Biochemist: The target is a helix-turn-helix domain-containing protein from the Terrabacteria group: MAEIAAFLASWQVDTQHVRERMYRAPTPRERERWHALWLLAQGWSANKVAELLERDAHTIGGWLAAFERDGPAGLTFEQTGGPPPPLGPRPRRD

The starting design is an antibody Fv: VH: QVQLQQSGAELMKPGASVKISCKSTGYSITDNEMEWIKQRPGHGLEWIGEIFPKRGTANYNEKFKGKATFTADTSSNTAYMQLSSLTFEDSAVYYCARMVEQEGSFGLDYWGQGTSVTVSS VL: DIVMTQSPSSLSASLGGRVTITCKASQDTSILLGWYQHRPGKGPRLLIHYAKLLQPGIPSRFSGGGSGRDYSFNISNLEPEDIATYYCLQFGRPWTFGGGTKLEIK

Structure prediction before any mutation:
Amino acid sequence: MAEIAAFLASWQVDTQHVRERMYRAPTPRERERWHALWLLAQGWSANKVAELLERDAHTIGGWLAAFERDGPAGLTFEQTGGPPPPLGPRPRRD
Amino acid sequence: QVQLQQSGAELMKPGASVKISCKSTGYSITDNEMEWIKQRPGHGLEWIGEIFPKRGTANYNEKFKGKATFTADTSSNTAYMQLSSLTFEDSAVYYCARMVEQEGSFGLDYWGQGTSVTVSS
Amino acid sequence: DIVMTQSPSSLSASLGGRVTITCKASQDTSILLGWYQHRPGKGPRLLIHYAKLLQPGIPSRFSGGGSGRDYSFNISNLEPEDIATYYCLQFGRPWTFGGGTKLEIK
Repeated sequence: MAEIAAFLASWQVDTQHVRERMYRAPTPRERERWHALWLLAQGWSANKVAELLERDAHTIGGWLAAFERDGPAGLTFEQTGGPPPPLGPRPRRD
Repeated sequence: QVQLQQSGAELMKPGASVKISCKSTGYSITDNEMEWIKQRPGHGLEWIGEIFPKRGTANYNEKFKGKATFTADTSSNTAYMQLSSLTFEDSAVYYCARMVEQEGSFGLDYWGQGTSVTVSS
Repeated sequence: DIVMTQSPSSLSASLGGRVTITCKASQDTSILLGWYQHRPGKGPRLLIHYAKLLQPGIPSRFSGGGSGRDYSFNISNLEPEDIATYYCLQFGRPWTFGGGTKLEIK
């Protein structure tokens, strides 16, 4: 839970940014993933998020891992086998 | 206790501008987004947009860009909406509302009492 | 824009009765939807968030449900203070309301 704020900050994203992505998501699939991240950032447990969204907790964890790995692109992009889209520079934490 | 108190009714002429105030008591307007809602008789409710006073950022429904402008004065704990180039279609009751986004609550939890704007020749 | 089709536009019911109001979205709203009560002469009041979760202090005779594009709202054990217009609101950008349901109690 506290780690979610750190992951957001490492991608120069705050909770307002997550919320706007949720509202502006072009598809229900992307919106649901941003919604899950938003709920986690608000302190919901993965189990409660999974219950609300009618998903299993493993799916929620997978979306969180994709964000941790790829930032916003991890939630906005379905990998199709080609190269990932370009991302802006991620600030180095080290 | 949270309360949003809006300015009083306005009678305006076409082409004029009007500024509606929304004063908060019971919380700081820097803590939450403030939403603006239009209610025309027979047309239900429309979301105009929002302001986040802490950052000074605003998001507008595209339909209202150029019509509505949001500002806030954090020292007086008051949000404002200005409507420009008034037409008869701007005759409505306008609400401000607080957006809450926390565990146990999501949505427009407190609303002002409404401000009636009448545009007439 | 997501169009919210709210039904019925008006209804009349007896004290102690039960009513159901629906909102159908033109696109899946992913439960980003709430229900609001607007009594005459007052500002609206939030009753339900995330389609089915009661706001603090709202009586359990109010309930909601649904997912995807199809959402419902119920009031059981109707009381005189329930005379109001009810709206759904979806939070995809731009936010849009249902057309409203005017409830009268006879």

How does it sit?

Structural biologist: Every structure and outcome here is a computed prediction, untested by experiment. Antibody residues carry H: or L: and are numbered sequentially along each chain; target residues have no prefix.

The Fv covers a mostly helical surface. H:E33, H:E50 and H:E101 form salt bridges with R19, while H:F106, L:F91 and L:W95 gather around Y23. L:R93 lies against Y23 and R24, and CDR-L1 and CDR-L2 cover R31, H35 and L52.

Biochemist: Does H:E50R leave predicted binding intact?

Structural biologist: No, it impairs it severely. In CDR-H2, H:E50 pairs with R19, though it also lies near E20. The mutant has no reliable pose, so I can only infer that a positive charge beside R19 outweighs any attraction to E20.

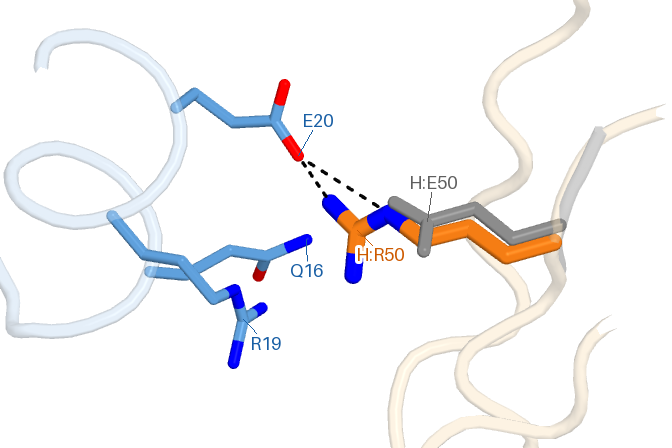
H:E50R near Q16, R19 and E20, with the old side chain gray, the new one orange and target residues blue. These views use one predicted model apiece and draw its polar contacts as dashes; a bond that most other predictions lack is treated as absent in the text.

Biochemist: Which is predicted to bind more tightly, L:Y50W or the incumbent, our best design so far?

Structural biologist: Neither; they look equivalent. The larger CDR-L2 ring keeps H35 and L52 and trades L39 for W38, apparently an even exchange. The starting design stays.

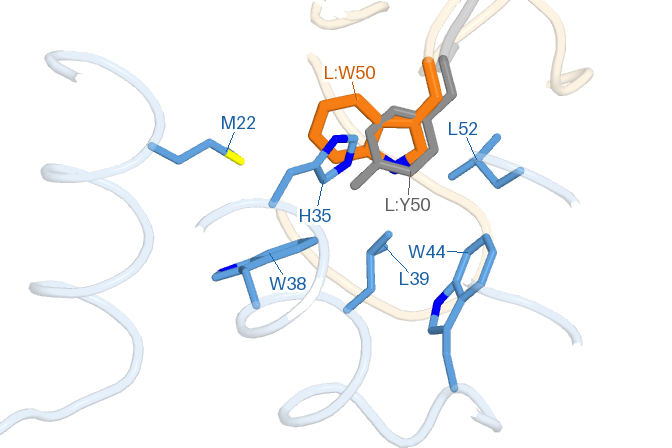
L:Y50W among target residues H35, W38, L39 and L52.

Biochemist: Is H:M99E/H:E103R/L:Y50N/L:L53H expected to bind worse than the incumbent?

Structural biologist: Yes, far worse. In the incumbent, H:M99 grazes R19 and Y23, H:E103 pairs with K48, and both light-chain residues rest on L52. The mutant cannot be placed with confidence. Charge reversal near K48 and lost hydrophobic packing are plausible causes that I cannot separate.

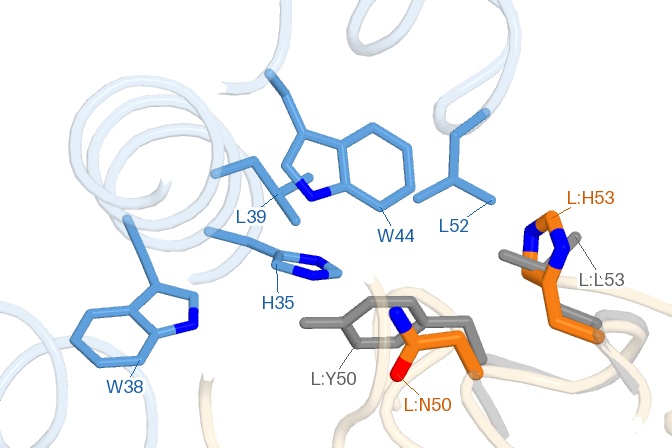
L:Y50N/L:L53H laid onto the earlier pose, near target H35, L39 and L52.

Biochemist: Up, down or flat: where does H:S28T/H:S105L/L:Y50W/L:R93F send predicted binding?

Structural biologist: Up, by a lot, making this the incumbent. In CDR-L3, L:F93 keeps arginine's packing on Y23 and R24 and its backbone hydrogen bond to Y23. It gives up the E20 salt bridge but removes a positive charge near R19 and R24, which may help. L:W50 contacts M22, H35, W38 and L52, H:L105 brushes W38, and H:T28 makes no lasting contact. The CDR-H3 backbone also gains hydrogen bonds to Q42 and W44. No single substitution can take the credit.

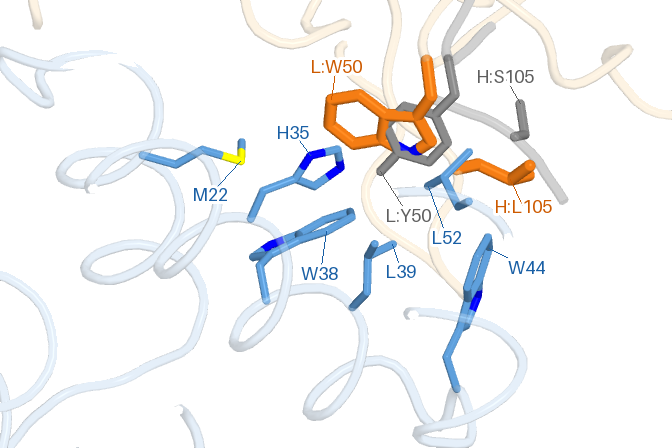
L:Y50W/H:S105L with target M22, H35, W38 and L52.

Biochemist: Does H:L105R strengthen or weaken the modelled complex?

Structural biologist: It strengthens it and is carried forward. Both side chains only skim W38 from CDR-H3, so the contacts don't explain the gain.

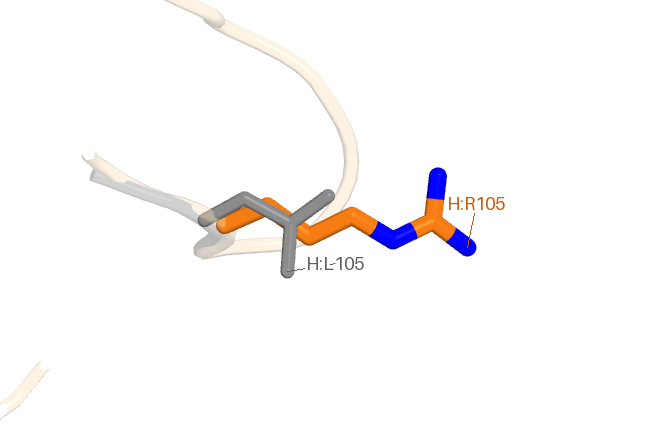
H:L105R, with no target residue close enough to draw.

Biochemist: Does predicted binding hold up under H:N59S/H:R105T/H:F106L/L:L32V?

Structural biologist: No, it weakens. H:S59 loses the hydrogen bond to E20, and H:L106 keeps R19 and Y23 but exchanges M22 for W38. L:V32 retains its partners, and H:T105 still grazes W38. Smaller side chains may fit more loosely, but the blame cannot be assigned.

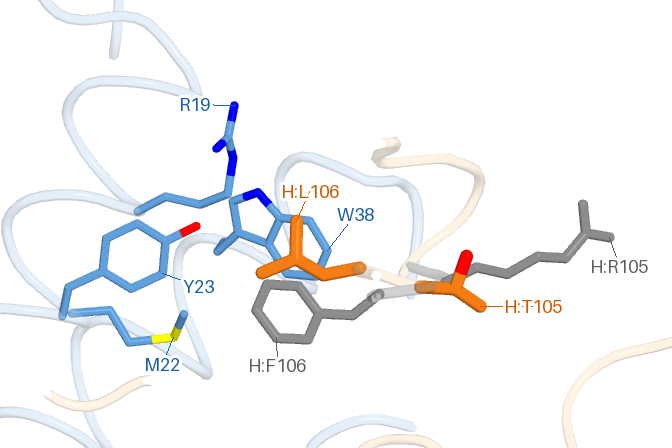
H:F106L/H:R105T with target R19, M22, Y23 and W38.

Biochemist: Between H:R55L and the incumbent, which has the tighter predicted binding?

Structural biologist: The incumbent. From CDR-H2, H:R55 hydrogen-bonds to Q16 and H17 and lies against H17. Leucine cannot make those bonds and merely brushes Q16, which probably explains the loss.

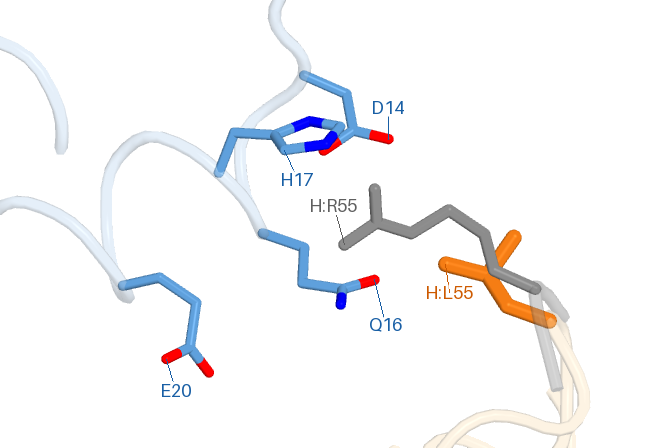
H:R55L near target D14, Q16, H17 and E20.

Biochemist: Is L:G92I a worse binder than the incumbent in the predictions?

Structural biologist: No, it is better, and becomes the incumbent. The CDR-L3 glycine hardly reaches Y23, whereas isoleucine packs against R31, plausibly filling unused space. H:E101 also gains contacts with W38 and Q42.

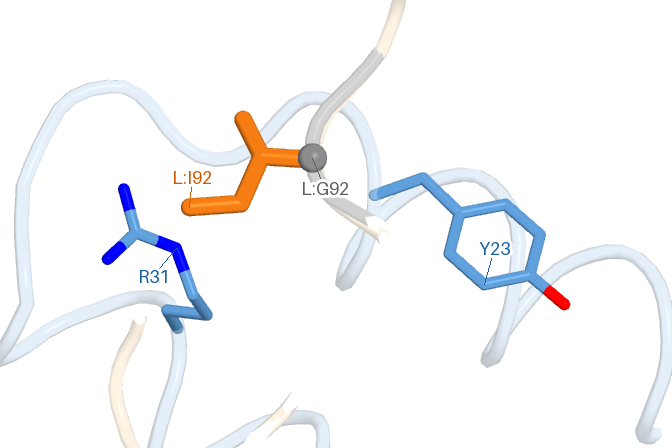
L:G92I with target Y23 and R31.

Biochemist: Is computed binding up, down or flat with H:D31S/L:T29R/L:S30L/L:F93L?

Structural biologist: Down sharply. In CDR-L1, L:L30 loses serine's hydrogen bond and packing with R31. L:R29 gains a backbone hydrogen bond to R31 and a salt bridge with E32, but approaches the target's R55. L:L93 keeps phenylalanine's partners, and H:S31 loses a faint touch on Q16. The altered CDR-L1 is one suspect, though nothing isolates it.

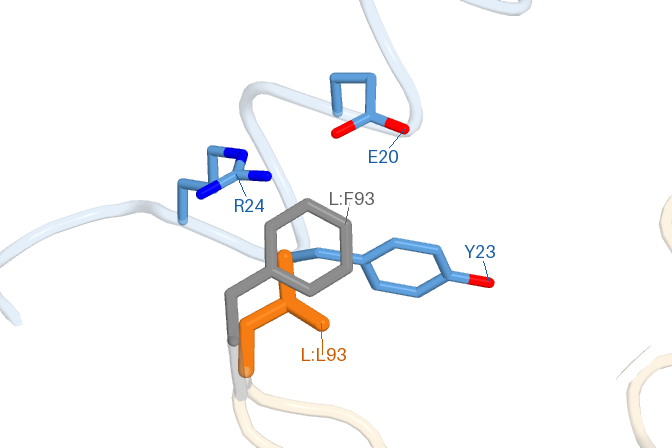
L:F93L beside target E20, Y23 and R24.

Biochemist: Is H:R55E predicted to strengthen or weaken the complex?

Structural biologist: To weaken it greatly. In this incumbent, arginine pairs with D14 and hydrogen-bonds to H17. Glutamate holds no steady contact, and D14 probably repels it.

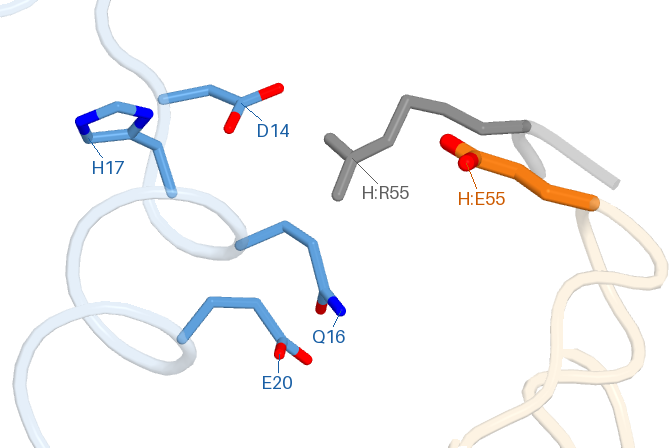
H:R55E near target D14, Q16, H17 and E20.

Biochemist: Does H:E33Q/H:Q102E/L:L53V/L:I92A leave modelled binding intact?

Structural biologist: No, it impairs it badly. In CDR-H1, H:Q33 touches R19 but cannot form the salt bridge. L:V53 gives up packing on W44 and L52, and L:A92 on R31, while H:E102 stays marginal. Lost charge pairing and lost bulk could both contribute.

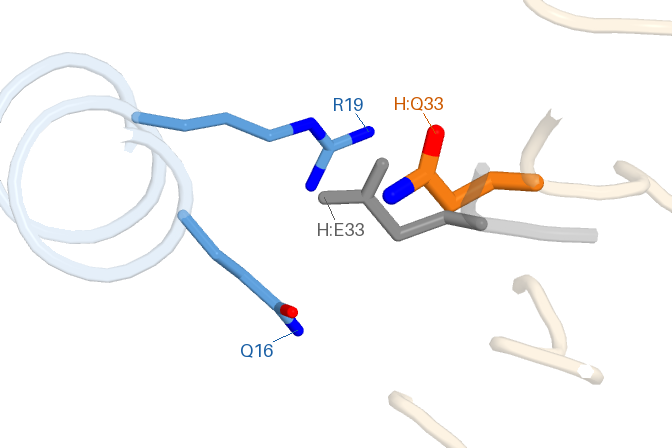
H:E33Q with target Q16 and R19.

Biochemist: Compare L:D28I with the incumbent: which is expected to bind more tightly?

Structural biologist: The incumbent, by a wide margin. Both CDR-L1 residues rest on P28 and bond to R31 through the backbone, so local contacts don't explain it. Elsewhere, H:E101 loses hydrogen bonds to T15 and Q42.

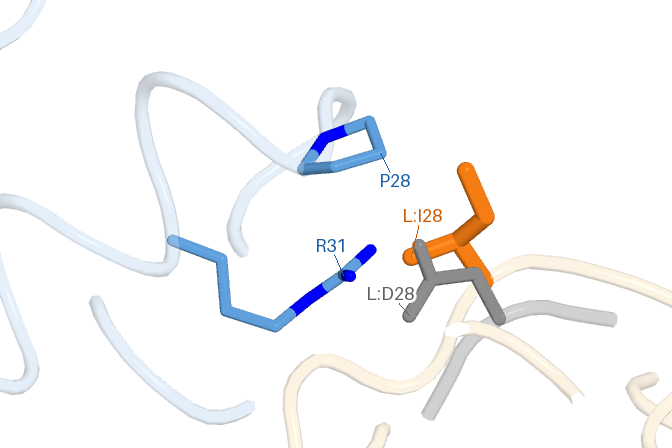
L:D28I beside target P28 and R31.

Biochemist: Is H:N59D predicted to bind worse than the incumbent?

Structural biologist: Yes, it is worse. This CDR-H2 asparagine hydrogen-bonds to both E20 and R24. Aspartate forms a salt bridge with R24 but loses E20. A neutral amide, able to donate and accept, seems better suited between opposite charges.

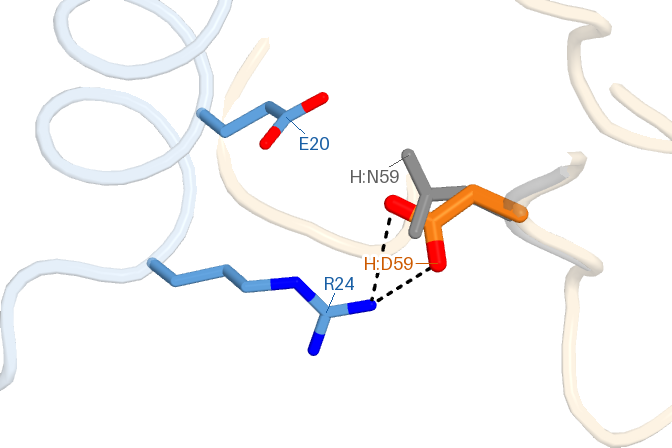
H:N59D with target E20 and R24.

Biochemist: Up, down or flat for predicted binding with L:W50D?

Structural biologist: Far down. Tryptophan spans M22, H35, W38 and L52, and with aspartate no dependable pose emerges. A small charged group presumably cannot cover this largely hydrophobic patch as tyrosine or tryptophan does.

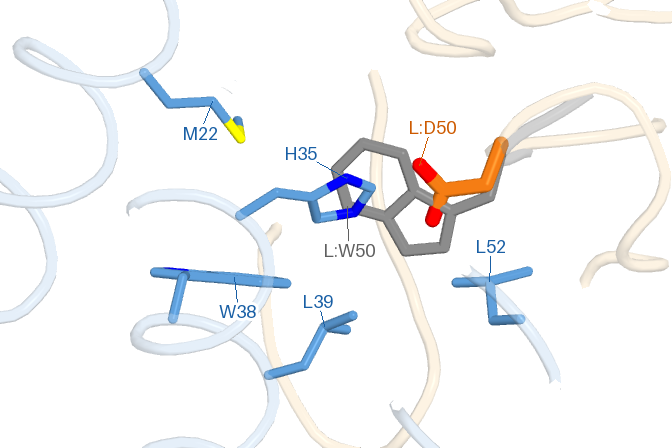
L:W50D laid onto the earlier pose, near target M22, H35, W38 and L52.

Biochemist: Does H:F52Y/H:F106Y/L:I92L/L:W95K strengthen or weaken the computed complex?

Structural biologist: It weakens it greatly. In CDR-L3, L:W95 packs against Y23, which lysine scarcely reaches. H:Y106 trades M22 for W38 and hydrogen-bonds to Y23, H:Y52 keeps Q16, and L:L92 keeps R31 while adding Y23. Losing the tryptophan is a plausible cause, but it isn't tested alone.

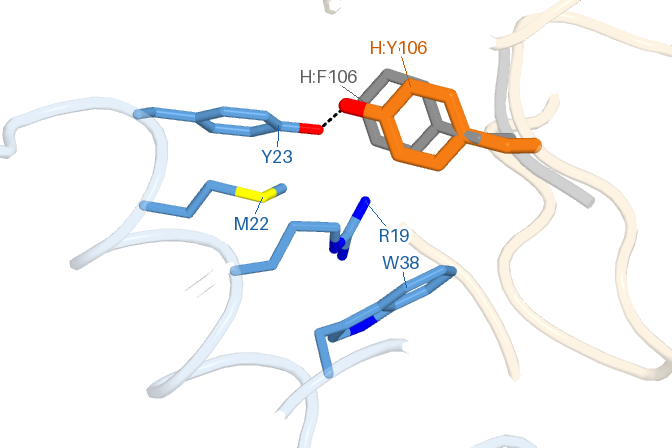
H:F106Y among target R19, M22, Y23 and W38.

Biochemist: Does H:R55H preserve predicted binding?

Structural biologist: No, it impairs it. Histidine only grazes Q16, losing arginine's hold on D14 and H17. Shorter and mostly neutral, it probably lacks both the reach and the charge.

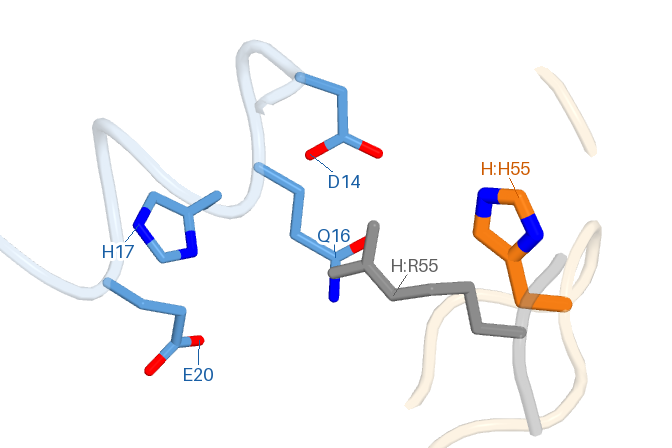
H:R55H near target D14, Q16, H17 and E20.

Biochemist: Which binds more tightly as modelled, L:F93E or the incumbent?

Structural biologist: The incumbent, by far. Glutamate keeps the backbone bond to Y23 and the packing on Y23 and R24, and even adds a salt bridge with R24. Burying a charge near E20 may cost more than that returns, and H:N59 does lose its bond to E20.

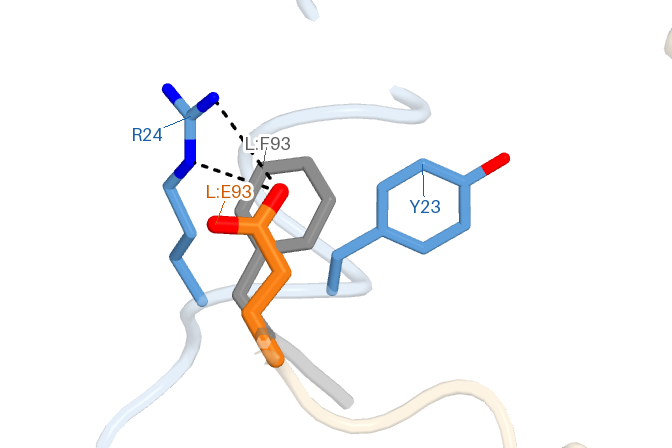
L:F93E beside target Y23 and R24.

Biochemist: Which design is best overall?

Structural biologist: The one carrying H:S28T/H:S105R/L:Y50W/L:G92I/L:R93F, with a confidently modelled interface and far better predicted binding than the start: VH: QVQLQQSGAELMKPGASVKISCKSTGYTITDNEMEWIKQRPGHGLEWIGEIFPKRGTANYNEKFKGKATFTADTSSNTAYMQLSSLTFEDSAVYYCARMVEQEGRFGLDYWGQGTSVTVSS VL: DIVMTQSPSSLSASLGGRVTITCKASQDTSILLGWYQHRPGKGPRLLIHWAKLLQPGIPSRFSGGGSGRDYSFNISNLEPEDIATYYCLQFIFPWTFGGGTKLEIK

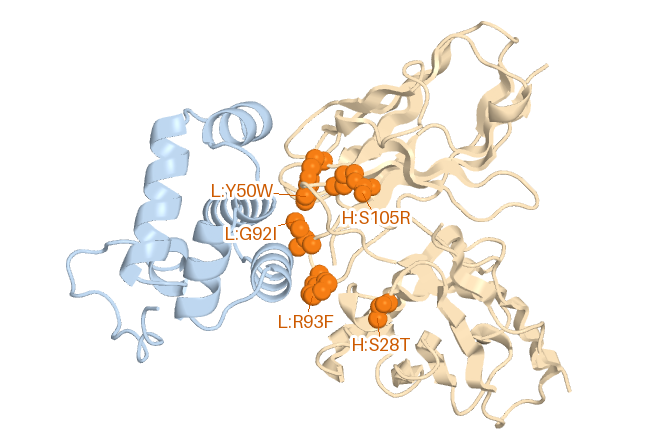
The final complex, target pale blue and binder pale orange, with side chains that differ from the start as orange spheres.

Biochemist: What does this target want from a binder?

Structural biologist: On the polar side, the predictions favor arginine at H:55 reaching D14 and H17, asparagine at H:59 between E20 and R24, and glutamates around R19 at H:33, H:50 and H:101. For packing, they favor an aromatic at L:50 over H35 and L52, isoleucine at L:92 against R31, and rings around Y23 at H:106, L:91, L:93 and L:95. Support for H:33, H:106 and L:95 comes from combined substitutions, and for H:101 and L:91 from contacts alone. H:R105 and L:D28 are also preferred, for unclear reasons.

They disfavor reversing the charge at H:50 or H:55, shortening H:55, and placing acids at L:50, L:93 or H:59, even where a new salt bridge forms.